Biochemist: A lone tyrosine is the only aromatic residue in this mostly helical site on a heme-binding protein from Pedobacter. The binder is an antibody Fv.

The target sequence is: MKIKYPLCLLFLISLNNLIVAQVKTANIKHHENPVLPIDLYFTSNTQLTLKAAYTLTEIARNAAATLGKDVSIAILDQSGVTILISRGDGVGPHNTEAARRKAYTALSTKTATLALARKVREDHDSENLANLPELLLLGGGVPLWYENKVVGSIGVAGGGSVENDDKIAKAALDAISDINKNR

The starting binder is: VH: EVQLVESGPALVKPTQTLTLTCSFSGFSLSTPGVIVSWIRQPPGKALEWLALIMSLLFKDYITYSSSLKTRLTISKDTSKSQVVLTMTNMDPVDTATYYCARAVHDRPEHGIPLDLWGRGTLVTVSS VL: QPVLTQPPSASGTPGQRVTISCSGSSSDTEDVPVSWYQQVPGTAPKLLIYGNSKRASGVPDRFSGSKSATSASLAISGLQSEDEADYYCAAPGISGGFHYVFGGGTKLTVL

A model of the two together, with the target as the first chain:
Amino acid sequence: MKIKYPLCLLFLISLNNLIVAQVKTANIKHHENPVLPIDLYFTSNTQLTLKAAYTLTEIARNAAATLGKDVSIAILDQSGVTILISRGDGVGPHNTEAARRKAYTALSTKTATLALARKVREDHDSENLANLPELLLLGGGVPLWYENKVVGSIGVAGGGSVENDDKIAKAALDAISDINKNR
Amino acid sequence: EVQLVESGPALVKPTQTLTLTCSFSGFSLSTPGVIVSWIRQPPGKALEWLALIMSLLFKDYITYSSSLKTRLTISKDTSKSQVVLTMTNMDPVDTATYYCARAVHDRPEHGIPLDLWGRGTLVTVSS
Amino acid sequence: QPVLTQPPSASGTPGQRVTISCSGSSSDTEDVPVSWYQQVPGTAPKLLIYGNSKRASGVPDRFSGSKSATSASLAISGLQSEDEADYYCAAPGISGGFHYVFGGGTKLTVL
């Protein structure tokens, strides 16, 4: 519902309305297509903004610093596309890629990767998740929930342990209270 | 010179709301990595952290002691170089010296130490 | 809240070395930078040690800090009468939001 026409253009129609409206009316009669039911073929989704990704990253970076750690942090949208990825000074490239993969895993499974890794060790029915090459079953990935939907994810690597990485990622979510309320 | 000074009432009656102001100079809360905290110390007792505020790029980051979070509100006025703490429903057990203190996050290995403290202000809660 | 445990008191004579311990309960963030504060009676706390072992500006080199996996220590060598104060360790935490945890404090008496 965001039509970005200049308001002055819509209300300036009063001066040009007869000429432009007559041309548009004739074309509308000829070119008018049925309006498709939007709820049949299309859906609306809430999308993290870049500002949200910066805020999550900033809080996670400060949480890592509180623990005395440099980390890499990845923020993914609901489709698994990277919105923002940042590498702490001296963090190895493997940890920067791990941060992205942890975020992807949390998004795809809708589950924090620390909890998922523990479940895979304990539950025969979920052991096959460890064999999927696109998943990384290491703590540090956390889904972002809003209004009962996963709208993105955060991944953290390099915090010195998977428990630290998990806490750092969750600290970012706890600071954005509206996102966490719908977990 | 870099300093913080606490101000507020010395005496508060039970159930009243306490408002404390931390006025600081020589630094800005808008600088990345700057944190201002409130800490209290009942007479003869240990230090207790209450709340902190830190400016982020697009918002403020605020946290409270979990045991007191329903009674505390922290805010800032960057143009006045002030941080304000409000604590509701005061009780005689809340009698303490209240400090504001600064931390500056510059390197991960340094953590977030409280490198500068105000002199404190004693608040007595009594009928 | 996590608790940092310090001995309630310590003592020494001038010239001695005194060590004050700080140990955390089993917690999620055991590997955090510890800081130490000196509080002379009637005054505000003052930062002594940060990042486990680094001295704040103006702190004499007879003050030193160290940390192992489970505890931190403040050591004062060449003890002097002006070192009589309360000493607090502190550690930051991130669970439930950024916060600080202080130890209970150690009253150091110089005999």

Structural biologist: The complexes are models, and every binding outcome is a prediction drawn from them rather than a measurement. HC and LC mark the binder's heavy and light chains, each numbered sequentially, and residues with neither label belong to the target. Each variant is built on the incumbent, the best design so far, and compared with it.

Biochemist: LC Ile94, in CDR-L3, nestles among Ala63, Thr66, Leu67, Lys167, Ile168 and Ala171. Does arginine in its place favour binding or disfavour it?

Structural biologist: It strongly disfavours it, by prediction, and the variant finds no reliable pose. The pocket is largely nonpolar, so burying a long, charged side chain there, beside Lys167, is probably costly.

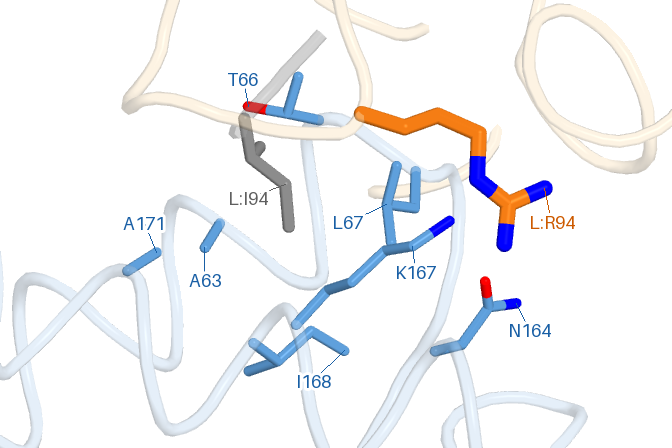
Arginine replacing LC Ile94 is overlaid on the incumbent's pose near Ala63, Leu67 and Lys167, with the old side chain gray, the new one orange and target residues blue. Throughout, dashed lines are the polar contacts of just the one model drawn; the discussion ignores those that don't recur across predictions.

Biochemist: Take asparagine in place of HC Leu56, which lies against Glu58 and Ile59, together with tryptophan in place of HC His105, which touches Ala65. Is that a better or a worse binder?

Structural biologist: A much worse one is predicted, with no dependable placement on the target. Asparagine may spoil a hydrophobic contact, or tryptophan may be too bulky, but this variant cannot separate the two.

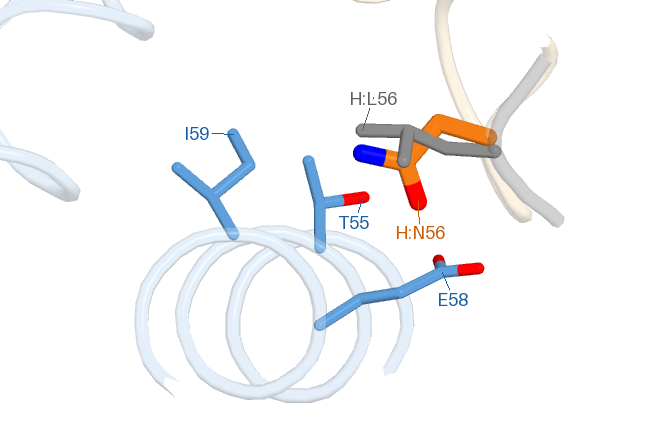
Asparagine replacing HC Leu56 is overlaid on the incumbent's pose beside Thr55, Glu58 and Ile59.

Biochemist: HC Lys59, in CDR-H2, rests on Thr55. With asparagine there, is the variant a poorer binder than the incumbent?

Structural biologist: No, it is predicted to be equivalent. Asparagine hydrogen-bonds to Thr55 and touches Ile179. A new hydrogen bond often just replaces one to water, which may be why nothing is gained.

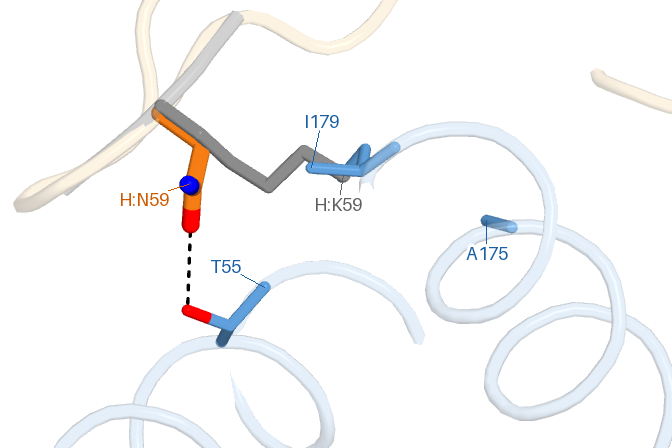
Asparagine replaces HC Lys59 near Thr55, Ala175 and Ile179.

Biochemist: HC Tyr61 leans on Ile59. Will histidine in its place let the binder engage the target more strongly?

Structural biologist: No, less strongly in the model. Histidine still meets Ile59, and HC Leu57 picks up Tyr54, but a smaller, more polar ring probably covers this greasy spot less well.

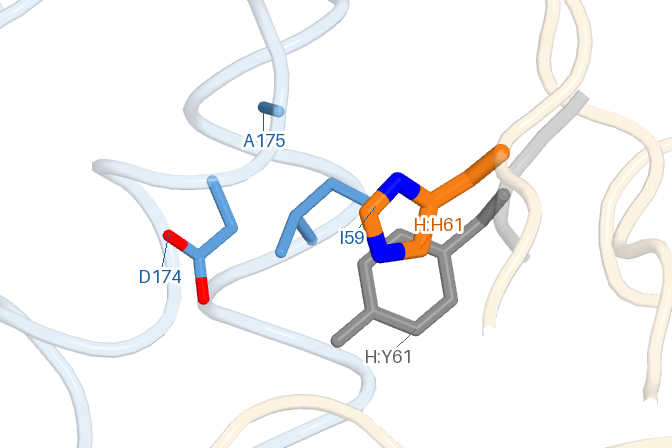
Histidine replaces HC Tyr61 near Ile59, Asp174 and Ala175.

Biochemist: Would tryptophan in place of HC Tyr61, over that same Ile59, outcompete the incumbent?

Structural biologist: No, it would be expected to lose. It reaches Asn62 as well as Ile59, but HC Ile112 comes off Thr66, LC Pro33 off Leu67 and LC Phe98 off Asn62. The larger ring may displace its neighbours, so tyrosine seems the best fit of the three.

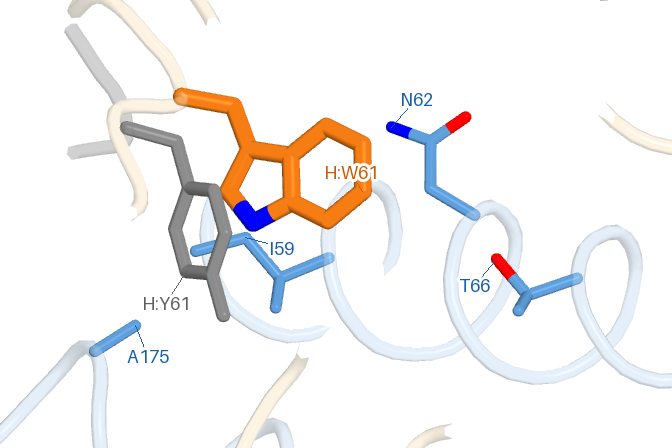
Tryptophan replaces HC Tyr61 near Ile59, Asn62, Thr66 and Ala175.

Biochemist: Back to LC Ile94, in its pocket between Ala63 and Ala171. Does leucine there favour binding or disfavour it?

Structural biologist: The prediction is that it disfavours it. Leucine keeps Ala63, Thr66 and Leu67 but loses Lys167, Ile168 and Ala171. The two side chains are isomers, so the pocket apparently selects for shape as well as hydrophobicity.

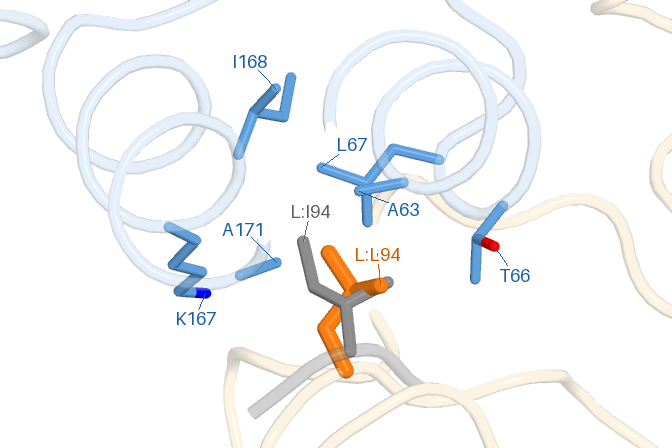
Leucine replaces LC Ile94 among Ala63, Thr66, Leu67, Lys167, Ile168 and Ala171.

Biochemist: HC Phe58 lies against Lys51 and that lone tyrosine, Tyr54. Does lysine in its place make a better or a worse binder?

Structural biologist: A far worse one, as computed, and no trustworthy pose emerges. The mutation removes a ring that suits Tyr54 and puts a positive charge near Lys51, and either could be responsible.

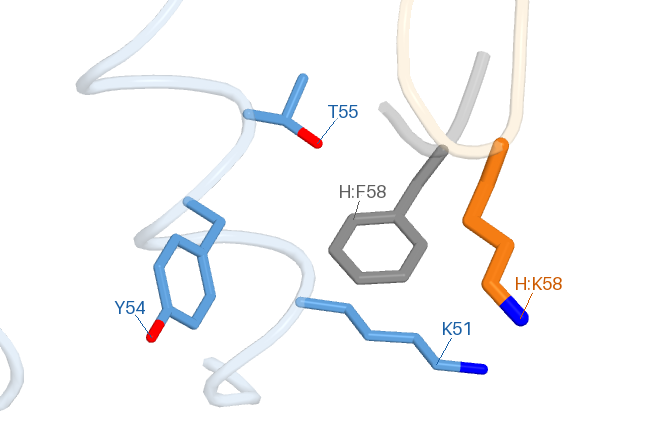
Lysine replacing HC Phe58 is overlaid on the incumbent's pose beside Lys51, Tyr54 and Thr55.

Biochemist: HC Leu57 hydrogen-bonds to Glu58 through its backbone. With tyrosine there, is the variant a poorer binder?

Structural biologist: No, the predictions are comparable. The backbone bond survives, and elsewhere LC Asp31 gains a hydrogen bond to Asn164. A main-chain contact can presumably tolerate a different side chain.

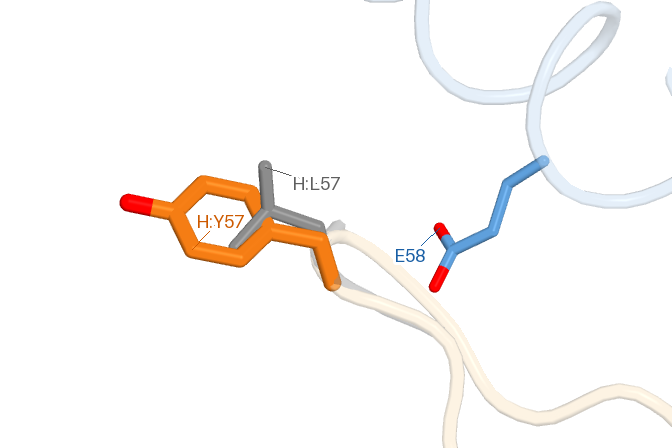
Tyrosine replaces HC Leu57 beside Glu58.

Biochemist: HC Pro108, in CDR-H3, sits on the target loop of Gly68, Lys69 and Asp70. Will alanine let the binder engage more strongly?

Structural biologist: No, about as strongly, by prediction. Alanine keeps those contacts, and HC Leu57 adds one with Tyr54. A small side chain seems sufficient here, even without proline's rigidity.

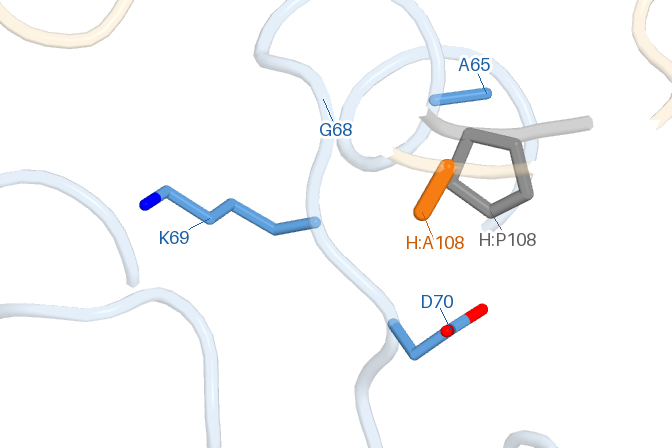
Alanine replaces HC Pro108 near Ala65, Gly68, Lys69 and Asp70.

Biochemist: LC Pro92, in CDR-L3, touches Thr66. Would leucine in its place outcompete the incumbent?

Structural biologist: Yes, it is predicted to, and it becomes the incumbent. Leucine stays on Thr66 while the heavy chain resettles: HC Lys59 and HC Tyr61 leave Thr55 and Ile59 for Ile179, HC Leu57 meets Tyr54, and HC Pro108 leaves Gly68. Leucine may fill the space by Thr66 better, though the gain could also come from that wider shift.

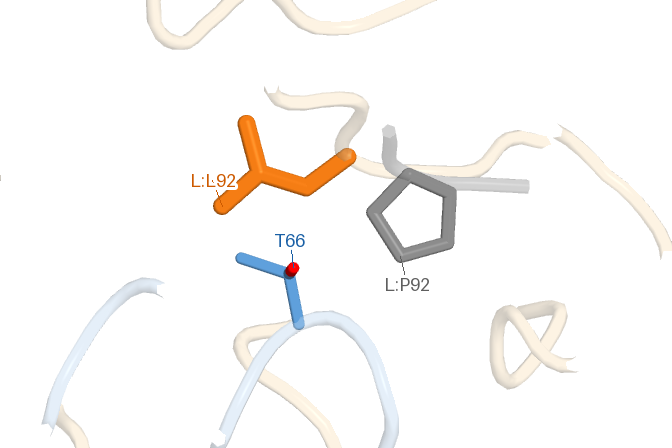
Leucine replaces LC Pro92 beside Thr66.

Biochemist: Now try alanine in place of HC Leu56, the residue against Glu58 and Ile59. Does that favour binding or disfavour it?

Structural biologist: It heavily disfavours it in the prediction, leaving no convincing pose. This mutation stands alone, so it suggests that leucine's nonpolar bulk matters, which would also fit the earlier asparagine variant.

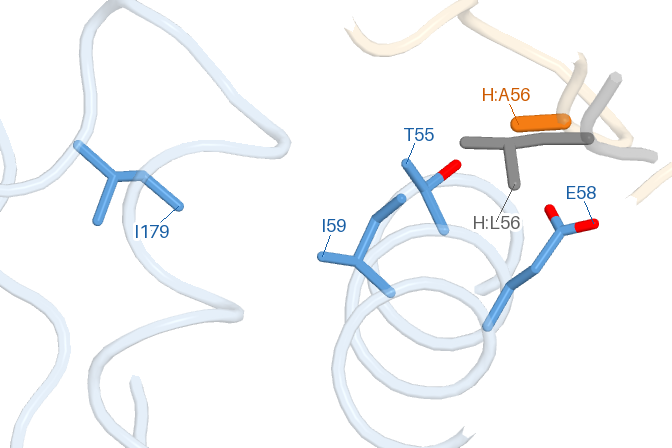
Alanine replaces HC Leu56 near Thr55, Glu58, Ile59 and Ile179.

Biochemist: With serine in place of the new LC Leu92, on Thr66, is the binder better or worse?

Structural biologist: Worse, according to the model. Serine still touches Thr66. HC Lys59 returns to Thr55, HC Tyr61 goes from Ile179 back to Ile59, and LC Ile94 regains Leu67, while LC Asp31 loses Asn164 and LC Phe98 loses Ile59. That partly resembles the proline arrangement, so leucine's advantage is probably its nonpolar size rather than simply the removal of proline.

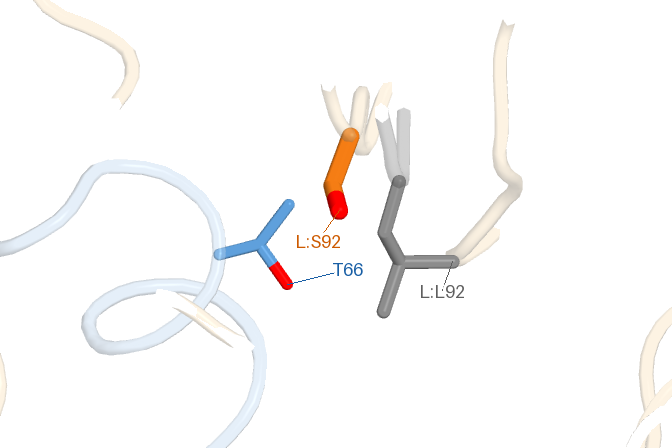
Serine replaces LC Leu92 beside Thr66.

Biochemist: Consider leucine in place of HC Val34, a CDR-H1 residue with no lasting target contact, plus glycine in place of HC His105, on Ala65. Is this variant a poorer binder?

Structural biologist: No, it is predicted to be better, and both mutations carry forward. Neither new residue steadily touches the target, but LC Asp31 gains a salt bridge to Lys69. Glycine might relieve crowding, or leucine might support the loops from behind. The contacts do not settle it, and neither mutation can take the credit alone.

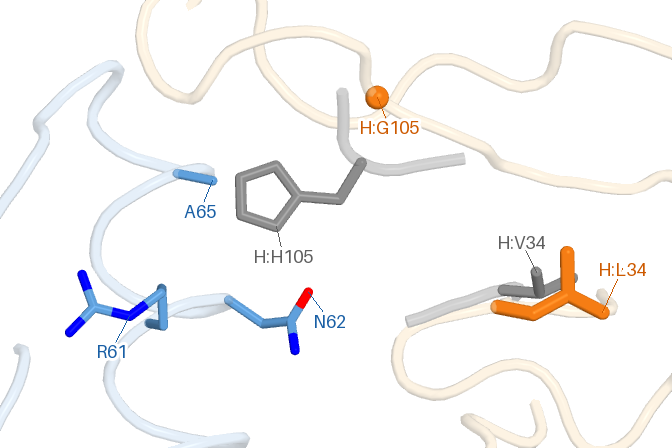
Glycine replaces HC His105 and leucine replaces HC Val34, shown with Arg61, Asn62 and Ala65.

Biochemist: HC Pro108 now rests only on Asp70. Will valine there let the binder engage more strongly?

Structural biologist: No, far less strongly, as modelled. Valine touches Lys69 and Asp70, and LC Ser27 gains a backbone hydrogen bond to Lys167. However, HC Ile112 leaves Asn62, and LC Asp31 loses Lys69, salt bridge included. Since alanine is tolerated in the starting design, valine's branching may crowd this spot or distort CDR-H3.

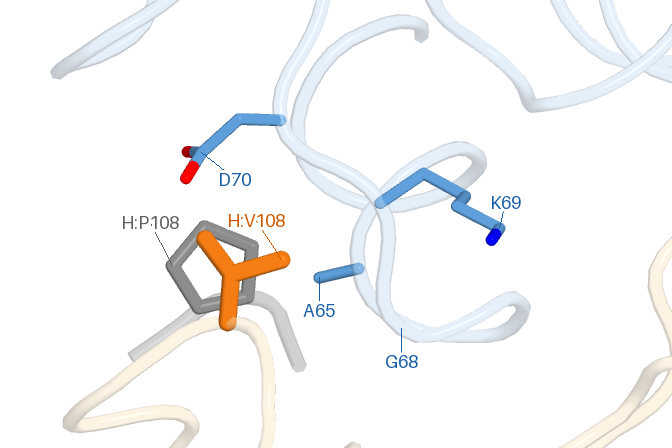
Valine replaces HC Pro108 near Ala65, Gly68, Lys69 and Asp70.

Biochemist: HC Met54, in CDR-H2, lies on Asn62. Would tyrosine in its place outcompete the incumbent?

Structural biologist: No, it would be expected to lose badly. Tyrosine keeps that contact and adds a hydrogen bond to Asn62, yet HC Ile112 loses Asn62 and LC Asp31 again parts from Lys69. A rigid ring probably fits poorly where flexible methionine can adapt.

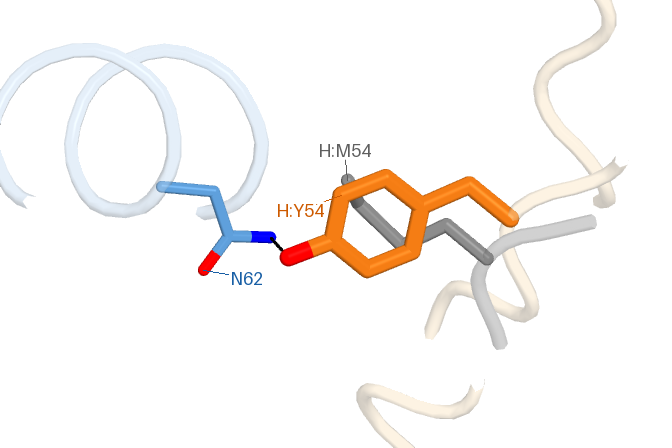
Tyrosine replaces HC Met54 beside Asn62.

Biochemist: LC Pro33, in CDR-L1, covers Leu67 and Gly68. Does leucine there favour binding or disfavour it?

Structural biologist: It favours it, by prediction, and is kept. Leucine retains both contacts and forms a backbone-to-backbone hydrogen bond with Thr66, plausibly because it has the amide hydrogen that proline lacks. LC Val32 also meets Leu67. LC Phe98 leaves Thr66 and LC Asp31 gives up Lys69, so that salt bridge appears dispensable.

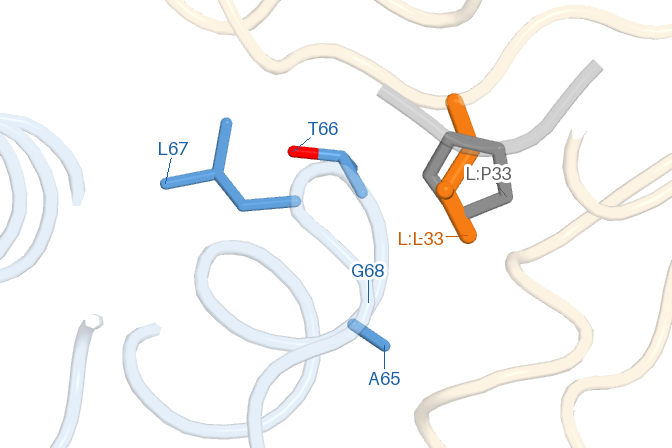
Leucine replaces LC Pro33 near Ala65, Thr66, Leu67 and Gly68.

Biochemist: Which design is best overall?

Structural biologist: That last variant, carrying HC Leu34, HC Gly105, LC Leu33 and LC Leu92. It is predicted to bind far better than the starting design, and its interface is modelled with confidence.

Its sequence is: VH: EVQLVESGPALVKPTQTLTLTCSFSGFSLSTPGLIVSWIRQPPGKALEWLALIMSLLFKDYITYSSSLKTRLTISKDTSKSQVVLTMTNMDPVDTATYYCARAVGDRPEHGIPLDLWGRGTLVTVSS VL: QPVLTQPPSASGTPGQRVTISCSGSSSDTEDVLVSWYQQVPGTAPKLLIYGNSKRASGVPDRFSGSKSATSASLAISGLQSEDEADYYCAALGISGGFHYVFGGGTKLTVL

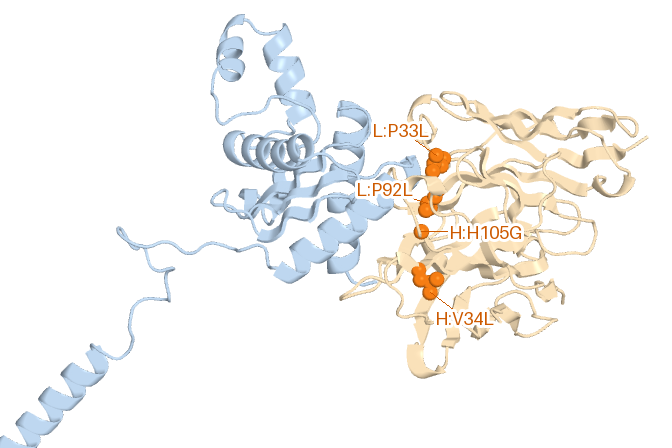
The whole final complex shows the target in pale blue, the binder in pale orange and the side chains that differ from the start as orange spheres.

Biochemist: So what does this target want from a binder?

Structural biologist: The predictions favour closely fitted nonpolar side chains along its helices. On the light chain, that means isoleucine at LC 94 in the pocket by Ala63 and Ala171, leucine at LC 92 against Thr66, and leucine at LC 33, covering Leu67 and Gly68 while its backbone bonds to Thr66.

On the heavy chain they favour leucine at HC 56 over Glu58 and Ile59, phenylalanine at HC 58 by Tyr54, methionine at HC 54 on Asn62, and tyrosine at HC 61, which ends up on Ala175 and Ile179. HC 108 suits proline or alanine, and HC Gly105 and HC Leu34 are supported only as a pair. HC 57 and HC 59 each tolerate the one alternative tried.

They argue against positive charge at LC 94 or HC 58, small side chains at HC 56 or LC 92, a larger or smaller ring at HC 61, and valine at HC 108. An extra hydrogen bond is not expected to rescue a poor fit, as tyrosine at HC 54 suggests.